The target is a bacterial Rrf2 family transcriptional regulator.

Target sequence: MDVIRRNTDYAVRLMVHLAKHYGNGPASTRASATKEHVPYQLACKLMQKLNNAKLVTSCMGPKGGFVLATAPSKISLLDIVEVIQGPVNLNRCLMSEDICPQQTNCAVRGKLAILQKNINSGIAAITLDELSQKGPKNKLVRNTKRRKQ

Starting nanobody, numbered sequentially along the chain: QVQLQESGGGTVQPGGSLKLSCSAAPEIIDRIRTYGWFRQAPGQEREFVAGIRWYGGDTYYADSVKGRFTISRDNAMNAVYLQMNSVKAEDTAVYYCAARRLLVWLDEEEGADYWGQGTQVTVSS

Structure prediction before any mutation:
């Protein structure tokens, strides 16, 4: 099972495209989809979800399109993930209290909850401006970035 | 209708300290990703004071309060705090707790999804 689903990966690509053009006016959904190799109709749906969540803002008119709602350095990868696919959960016991019959004092649930928190914190620490950087950056770094970036 | 509740406001002397608290209604707690404090002095627009992200715990501050104010949270108590130290007359305002369903920095009013009713802080001799 992929932690990052296909539609989320497409949304991340579209958001990276907007980040690279931040400060240079809106980008059309068609141009963004073409550049990032995302099917156009899907890109429209993903941009609507991102707009409804206020991660992007629509701009009207003939030169319209979308811009990021704020600077790329302020946007977390986890925000994009949760907007498109919902919360990331390691298993169903972490989704709600009603699913696991032994929720109270369950040692398995307790350990997975700690792991889930660490995974979410790792995803949250990745910013959109980091994803937009060109060149020899390492995507997998040592533990120093877990504290702050 | 009130989804965030502030407490801890009051009168404090210049140079003194005060701690504000904010709690969220149970039905919204799991959706919050960022908390922030804003303030509004008489005749002024509401301005950002401090913010904290749920994951990672990153904090950020308006320049006017850096080094004097500290935002923190307590996951066990489901509370967010603003510790105000070395207060000045300019800190007199109604202080508002705000929350956002995104980890995007909550440093502008337009980003908030939830607001508290406000608590008065008065710095006077």
């Amino acid at each position: 099972m992929d932690v990052i689903r296909r539609n989320t990966d497409y949304a991340v690509r579209l958001m990276v495209h907007l980040a690279k053009h931040y400060g240079n006016g809106p980008a059309s959904t068609r141009a963004s989809a073409t550049k990032e190799h995302v099917p156009y109709q899907l890109a429209c749906k993903l941009m609507q979800k991102l707009n409804n969540a206020k991660l992007v803002t629509s701009c009207m008119g003939p030169k319209g399109g979308f811009v990021l709602a704020t600077a790329p350095s302020k946007i977390s990868l986890l925000d994009i993930v949760e907007v498109i696919q919902g919360p990331v959960n390691l298993n169903r016991c972490l989704m709600s209290e009603d699913i696991c019959p032994q929720q109270t004092n369950c040692a398995v649930r307790g350990k997975l909850a700690i792991l889930q928190k660490n995974i979410n914190s790792g995803i949250a620490a990745i910013t959109l401006d980091e994803l937009s950087q060109k060149g020899p950056k390492n995507k997998l770094v040592r533990n120093t970035k877990r504290r702050k970036q | 209708q009130v989804q965030l509740q502030e407490s801890g406001g009051g009168t404090v002397q210049p140079g003194g300290s005060l701690k504000l608290s904010c709690s969220a209604a149970p039905e919204i707690i799991d959706r919050i990703r960022t908390y922030g404090w804003f303030r509004q002095a008489p005749g002024q627009e509401r301005e950002f004071v401090a913010g904290i992200r749920w994951y990672g715990g990153d904090t950020y501050y308006a320049d006017s309060v850096k080094g004097r104010f500290t935002i923190s949270r307590d996951n066990a108590m489901n509370a967010v705090y603003l510790q105000m130290n070395s207060v000045k007359a300019e800190d007199t305002a109604v202080y508002y707790c705000a929350a956002r369903r995104l980890l995007v920095w909550l440093d502008e009013e337009e980003g908030a999804d939830y607001w508290g009713q406000g608590t008065q802080v008065t710095v006077s001799s």

All structures and binding outcomes here are predictions, with no experimental measurements behind them.

Trial 1 made Y55M+D58Q+L102F, and predicted binding was sharply reduced. Binder Tyr55, in CDR2, had rested against target Leu78 and Asn120 and hydrogen-bonded to the latter, while CDR3's Leu102 met target Leu55 and Asp79. Binder Asp58 had no lasting contact. Methionine lacks tyrosine's ring and hydroxyl, which may have mattered, but the variant could not be placed reliably.

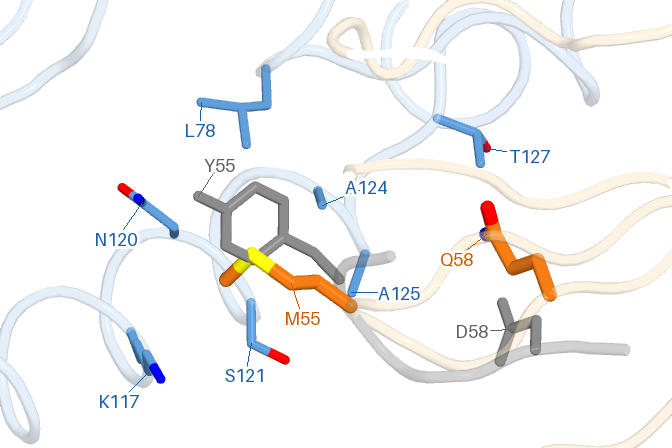
Y55M and D58Q near target Leu78 and Asn120, with old side chains gray, new ones orange and target residues blue. The close-ups each come from a single predicted structure, whose polar contacts are dashed; only those that persist from model to model count as bonds in the text.

Trial 2, R33L+R53L+L102F, was also predicted to bind far worse, with no dependable pose. Leucine cannot make the salt bridge that Arg33, in CDR1, had formed with target Glu82. Binder Arg53 had only grazed the target, so the lost charge pair and the bulkier Phe102 were likelier causes.

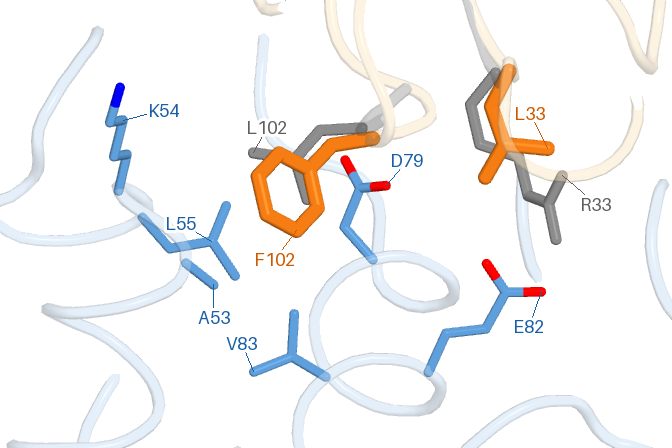
L102F and R33L, overlaid on the parent pose, near target Leu55, Asp79 and Glu82.

Trial 3 combined R53I+Y55N+L103N and gave a much poorer predicted binder. CDR3's Leu103 had nestled among target Ser76, Leu78, Asp79 and Ala124, its backbone hydrogen-bonded to Asp79. Asparagines at binder positions 55 and 103 removed nonpolar cover from target Leu78, perhaps explaining why no clear binding mode emerged.

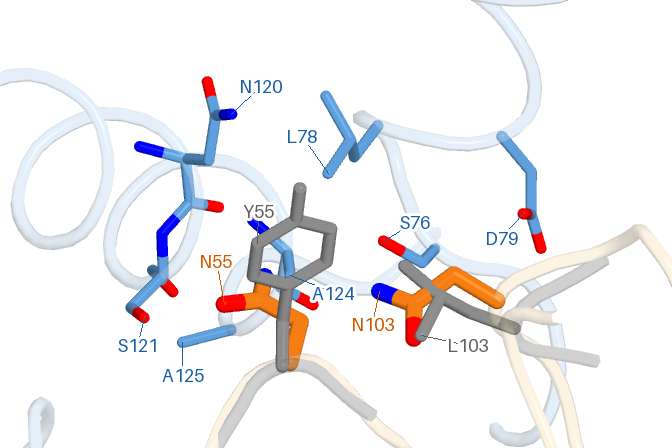
L103N and Y55N, overlaid on the parent pose, around target Leu78, Asp79 and Asn120.

In trial 4, Y55L+R100H+L103P+W105P was computed to be highly unfavorable, and its placement was uncertain. Proline has no backbone NH and restricts the chain, so it may have disturbed binder residue 103's backbone bond to target Asp79. The binder also gave up Tyr55's ring and Trp105, which had leaned on target Lys74.

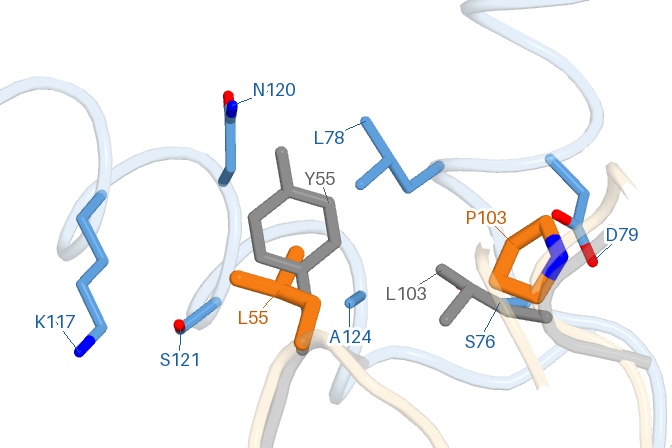
Y55L and L103P, overlaid on the parent pose, near target Leu78, Asp79 and Asn120.

Trial 5 introduced R53L+L103M+V104W, which was predicted to bind worse. The pose shifted. Binder Met103 kept target Ser76 and the backbone bond to Asp79 but lost Leu78 and Ala124. Binder Trp104 added target Ala69 and Lys74 to valine's Thr70 and Ile75, yet lost its own backbone bond to Asp79. The wider reach apparently did not repay those losses.

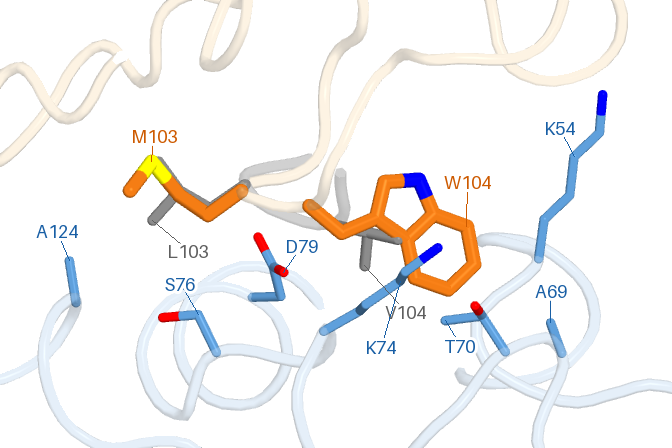
V104W and L103M beside target Thr70, Lys74, Ser76 and Asp79.

With G56L+D107L+G111D in trial 6, predicted binding improved. Binder Gly56 had merely brushed target Ser121, whereas leucine settled against Ala124 and Ala125, whose small methyl groups suit a nonpolar partner. That plausibly outweighed losing both Asp107's salt bridge and Trp105's contact with target Lys74, though no mutation was tested alone. Binder Leu107 and Asp111 made no lasting contacts. This became the parent sequence.

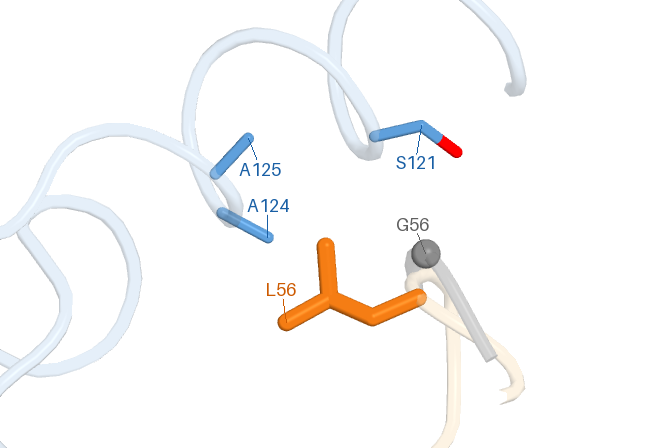
G56L next to target Ser121, Ala124 and Ala125.

Trial 7 tried Y55H+L102Y+L103M+D113S, and predicted binding fell steeply. Binder positions 55 and 103, both partners of target Leu78, received a smaller, more polar ring and a more flexible chain, while position 102 grew. With no trustworthy pose, their effects could not be separated.

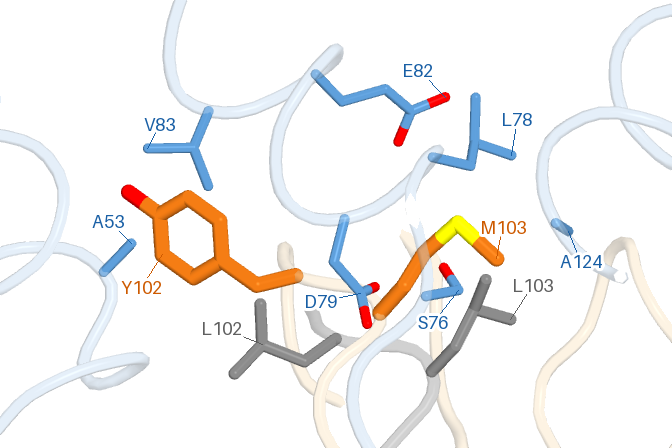
L103M and L102Y near target Leu78, Asp79 and Val83.

Trial 8, L56W+L102T+L103K+V104F, yielded a far poorer predicted binder without a settled pose. Binder Lys103 brought a charge to leucine's partly nonpolar site, and even nearby target Asp79 did not seem to compensate. The binder's contacts with target Leu55, Thr70 and the two alanines were also put at risk.

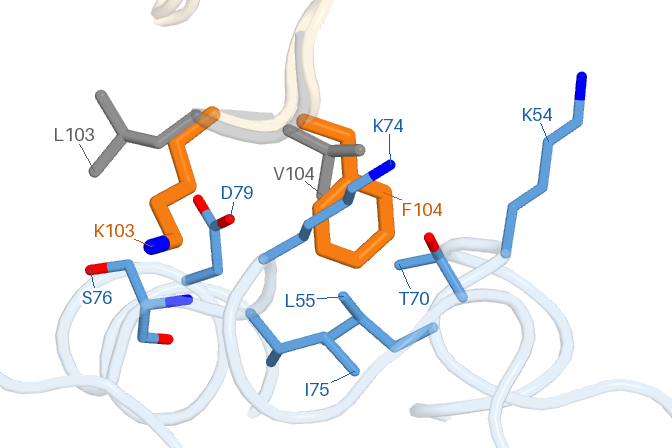
L103K and V104F, overlaid on the parent pose, near target Thr70, Ser76 and Asp79.

Trial 9 made R101Y+L103I+V104I+D113Q and was computed to be strongly unfavorable. Binder Arg101 had only skimmed target Asp79, and both isoleucines preserved nonpolar character, yet no reliable complex formed in the model. Isoleucine branches closer to the backbone than leucine, so shape may have mattered at binder position 103.

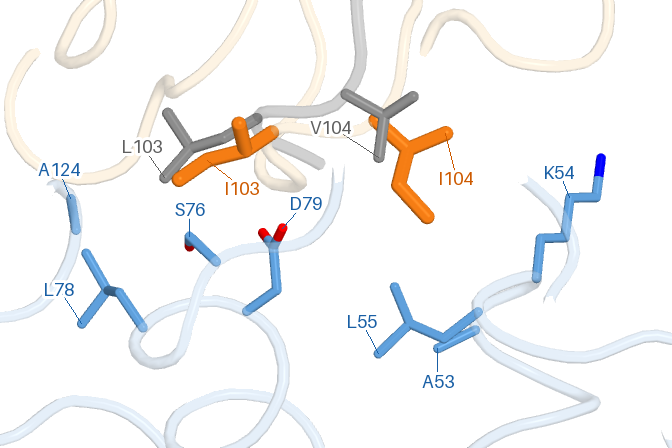
L103I and V104I near target Leu55, Leu78 and Asp79.

Y55I+V104M+D113G, in trial 10, was predicted to bind much worse and could not be positioned with confidence, even with binder Leu103 intact. Isoleucine may have been a poor substitute for Tyr55's broad ring against target Leu78 and Asn120, although replacing Val104 beside target Thr70 could also have contributed.

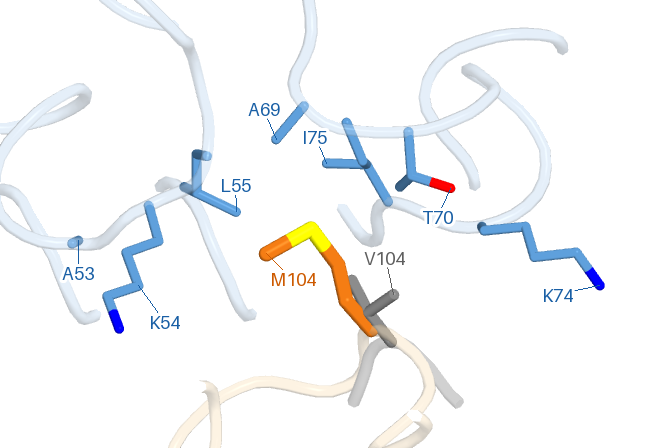
V104M near target Thr70, Lys74 and Ile75.

In trial 11, R33L+L103P+V104N greatly reduced predicted binding. It removed the charge facing target Glu82, constrained the binder backbone beside target Asp79 and made the contact with target Thr70 polar. Any of these could explain the unresolved pose.

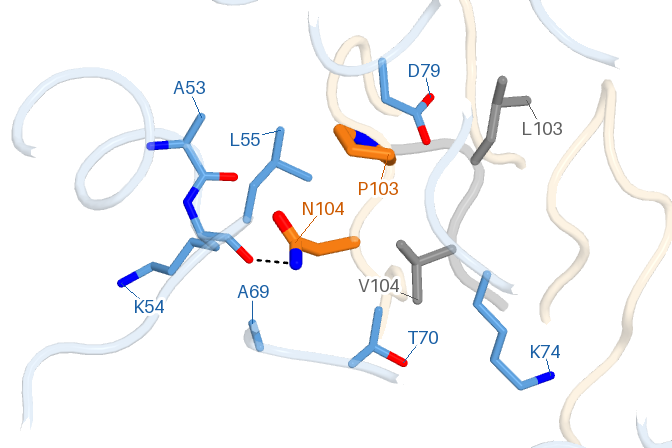
L103P and V104N near target Thr70, Lys74 and Asp79.

Trial 12 tested Y55Q+L103I+V104D, another much poorer predicted binder with no credible placement. Both binder partners of target Leu78 changed again. Asp104 also put a negative charge near target Asp79, where repulsion was possible.

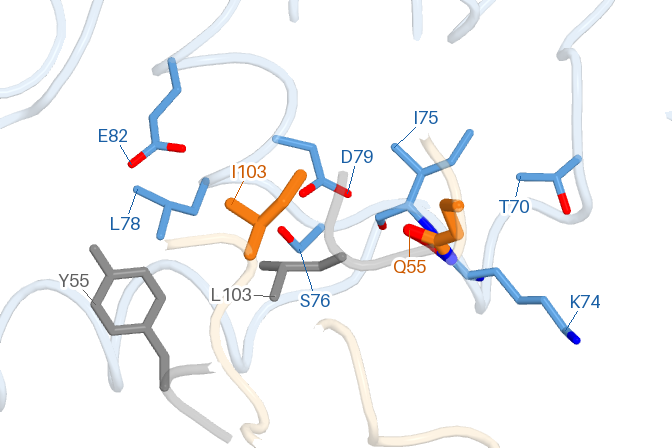
L103I and Y55Q with target Ser76, Leu78 and Asp79.

Trial 13 brought Y55W+V104I+E109P, and the variant was predicted to bind better. Binder Trp55 kept tyrosine's contacts with target Leu78 and Asn120, reached Lys117 and made a backbone hydrogen bond with Ser121. Its larger ring system was the likeliest source of the gain, since binder Ile104 touched the target only lightly and position 109 stayed out of contact. All three mutations entered the parent sequence.

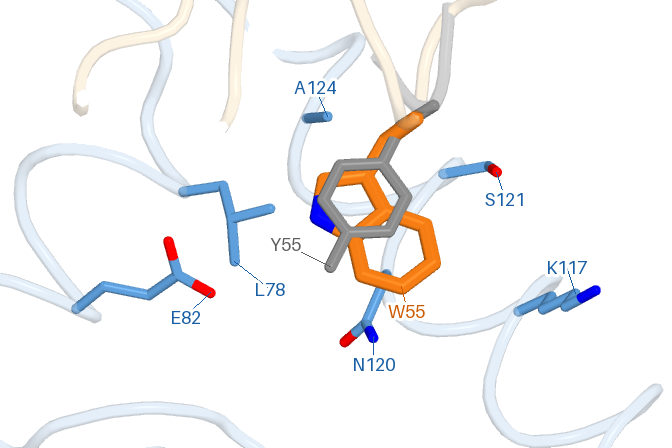
Y55W among target Leu78, Lys117, Asn120 and Ser121.

Trial 14, R33G+L102F+L103R, was computed to be very unfavorable, leaving the pose in doubt. Glycine erased the salt bridge to target Glu82, phenylalanine added bulk by target Leu55, and arginine placed a long, charged chain by target Leu78. Binder Trp55 was evidently not enough to offset this combination.

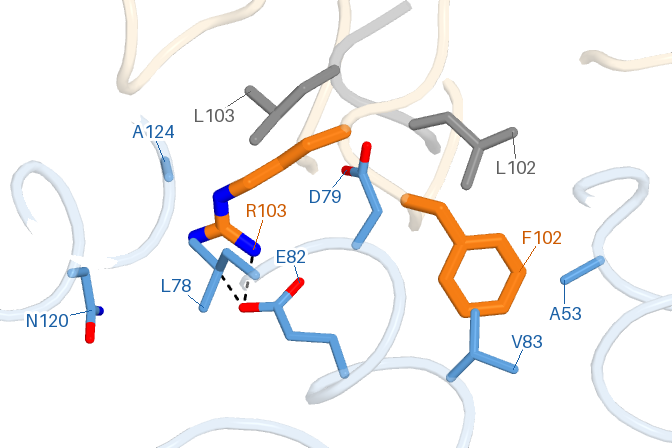
L103R and L102F near target Leu78, Asp79 and Glu82.

Trial 15 made R53K+W105E+E108R+D113L, and predicted binding was improved. Binder Trp105 had been out of steady contact since trial 6. Glutamate there formed a salt bridge with target Lys74, restoring the kind of pairing Asp107 once supplied. The other mutated residues made no lasting contacts, but binder Trp55 gained target Ala124 and Leu56 gained Ser121. The salt bridge was a plausible, though unisolated, cause, and the whole set joined the parent sequence.

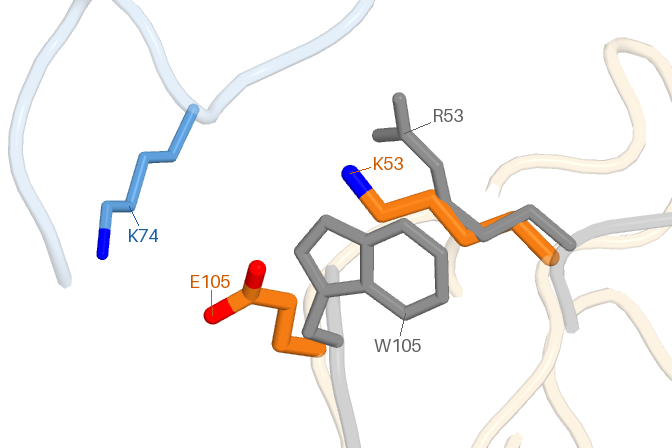
W105E and R53K, shown with target Lys74.

In trial 16, L56I+L102F+L103V+I104T was predicted to bind far worse, with no convincing pose. Valine shortened binder residue 103, possibly leaving target Leu78 and Ala124 less well covered. The other mutations reshaped the binder where it had met target Leu55, Thr70 and the stretch from Ser121 to Ala125.

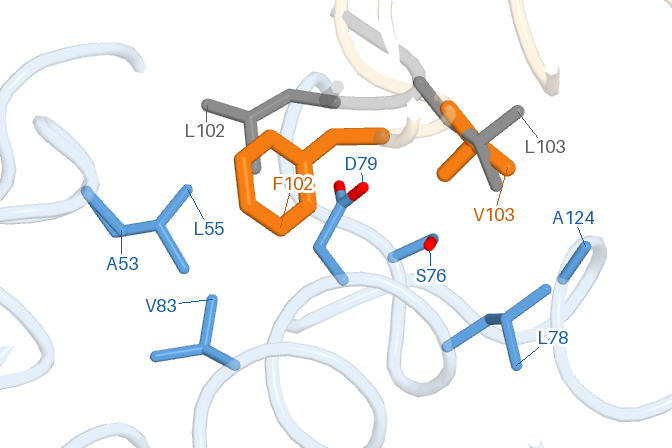
L103V and L102F near target Leu55, Leu78 and Ala124.

Trial 17 applied W55Y+L56G+L103Y+I104V, and predicted binding dropped markedly, although a pose was retained. Binder Tyr55 regained its hydrogen bond to target Asn120 but lost Lys117, and Gly56 gave up the contacts with Ala124 and Ala125. Binder Tyr103 kept the backbone bond to target Asp79 but lost Leu78, while Val104 no longer rested on Thr70. The thinner nonpolar contact probably drove the decline.

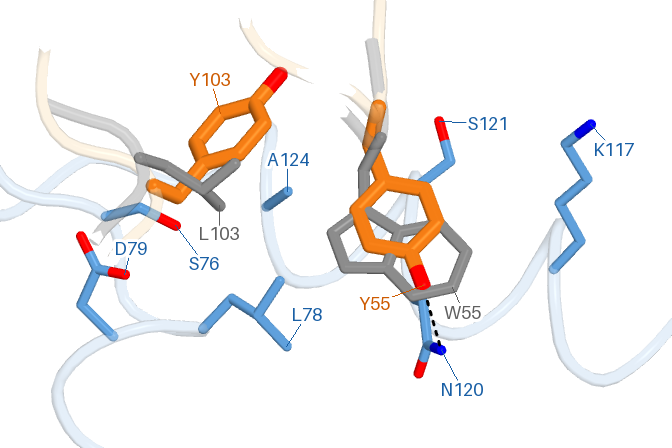
W55Y and L103Y near target Leu78, Lys117, Asn120 and Ala124.

The best design was that of trial 15, which also carried the mutations from trials 6 and 13. It was predicted to bind far better than the starting nanobody, with a confidently modelled interface.

Final sequence: QVQLQESGGGTVQPGGSLKLSCSAAPEIIDRIRTYGWFRQAPGQEREFVAGIKWWLGDTYYADSVKGRFTISRDNAMNAVYLQMNSVKAEDTAVYYCAARRLLIELLRPEDALYWGQGTQVTVSS

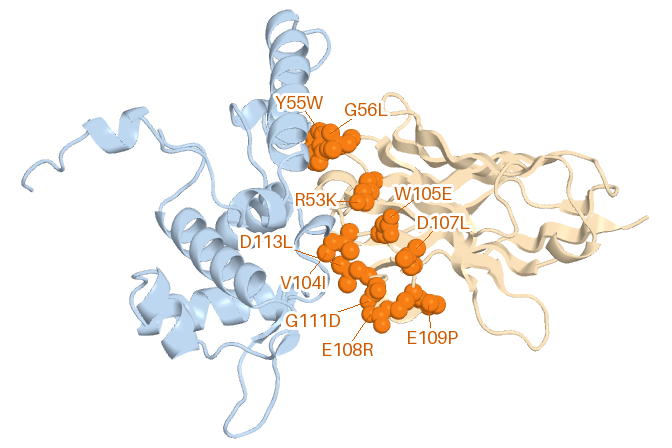
The final complex, with the target pale blue, the binder pale orange and side chains that differ from the start as orange spheres.

For this target, the predictions favor nonpolar cover over the helical surface around its Leu78 and Ala124, supported by complementary charges. In CDR2, that means a large aromatic at position 55, preferably tryptophan, spanning target Leu78, Lys117 and Asn120, and leucine at 56 against target Ala124 and Ala125. In CDR3, they favor Leu102 against target Leu55, Leu103 against Leu78 with its backbone bonded to Asp79, and a modest branched side chain, valine or isoleucine, at 104 by target Thr70. Binder Arg33 supplies the positive charge for target Glu82, and Glu105 the negative charge for target Lys74.

The changes to avoid are replacing binder Arg33, Leu102 or Leu103, even conservatively at 103, and putting anything smaller than tyrosine at position 55. Every variant that did so was a poorer predicted binder, although each carried several mutations, so these patterns do not establish the cost of any single one.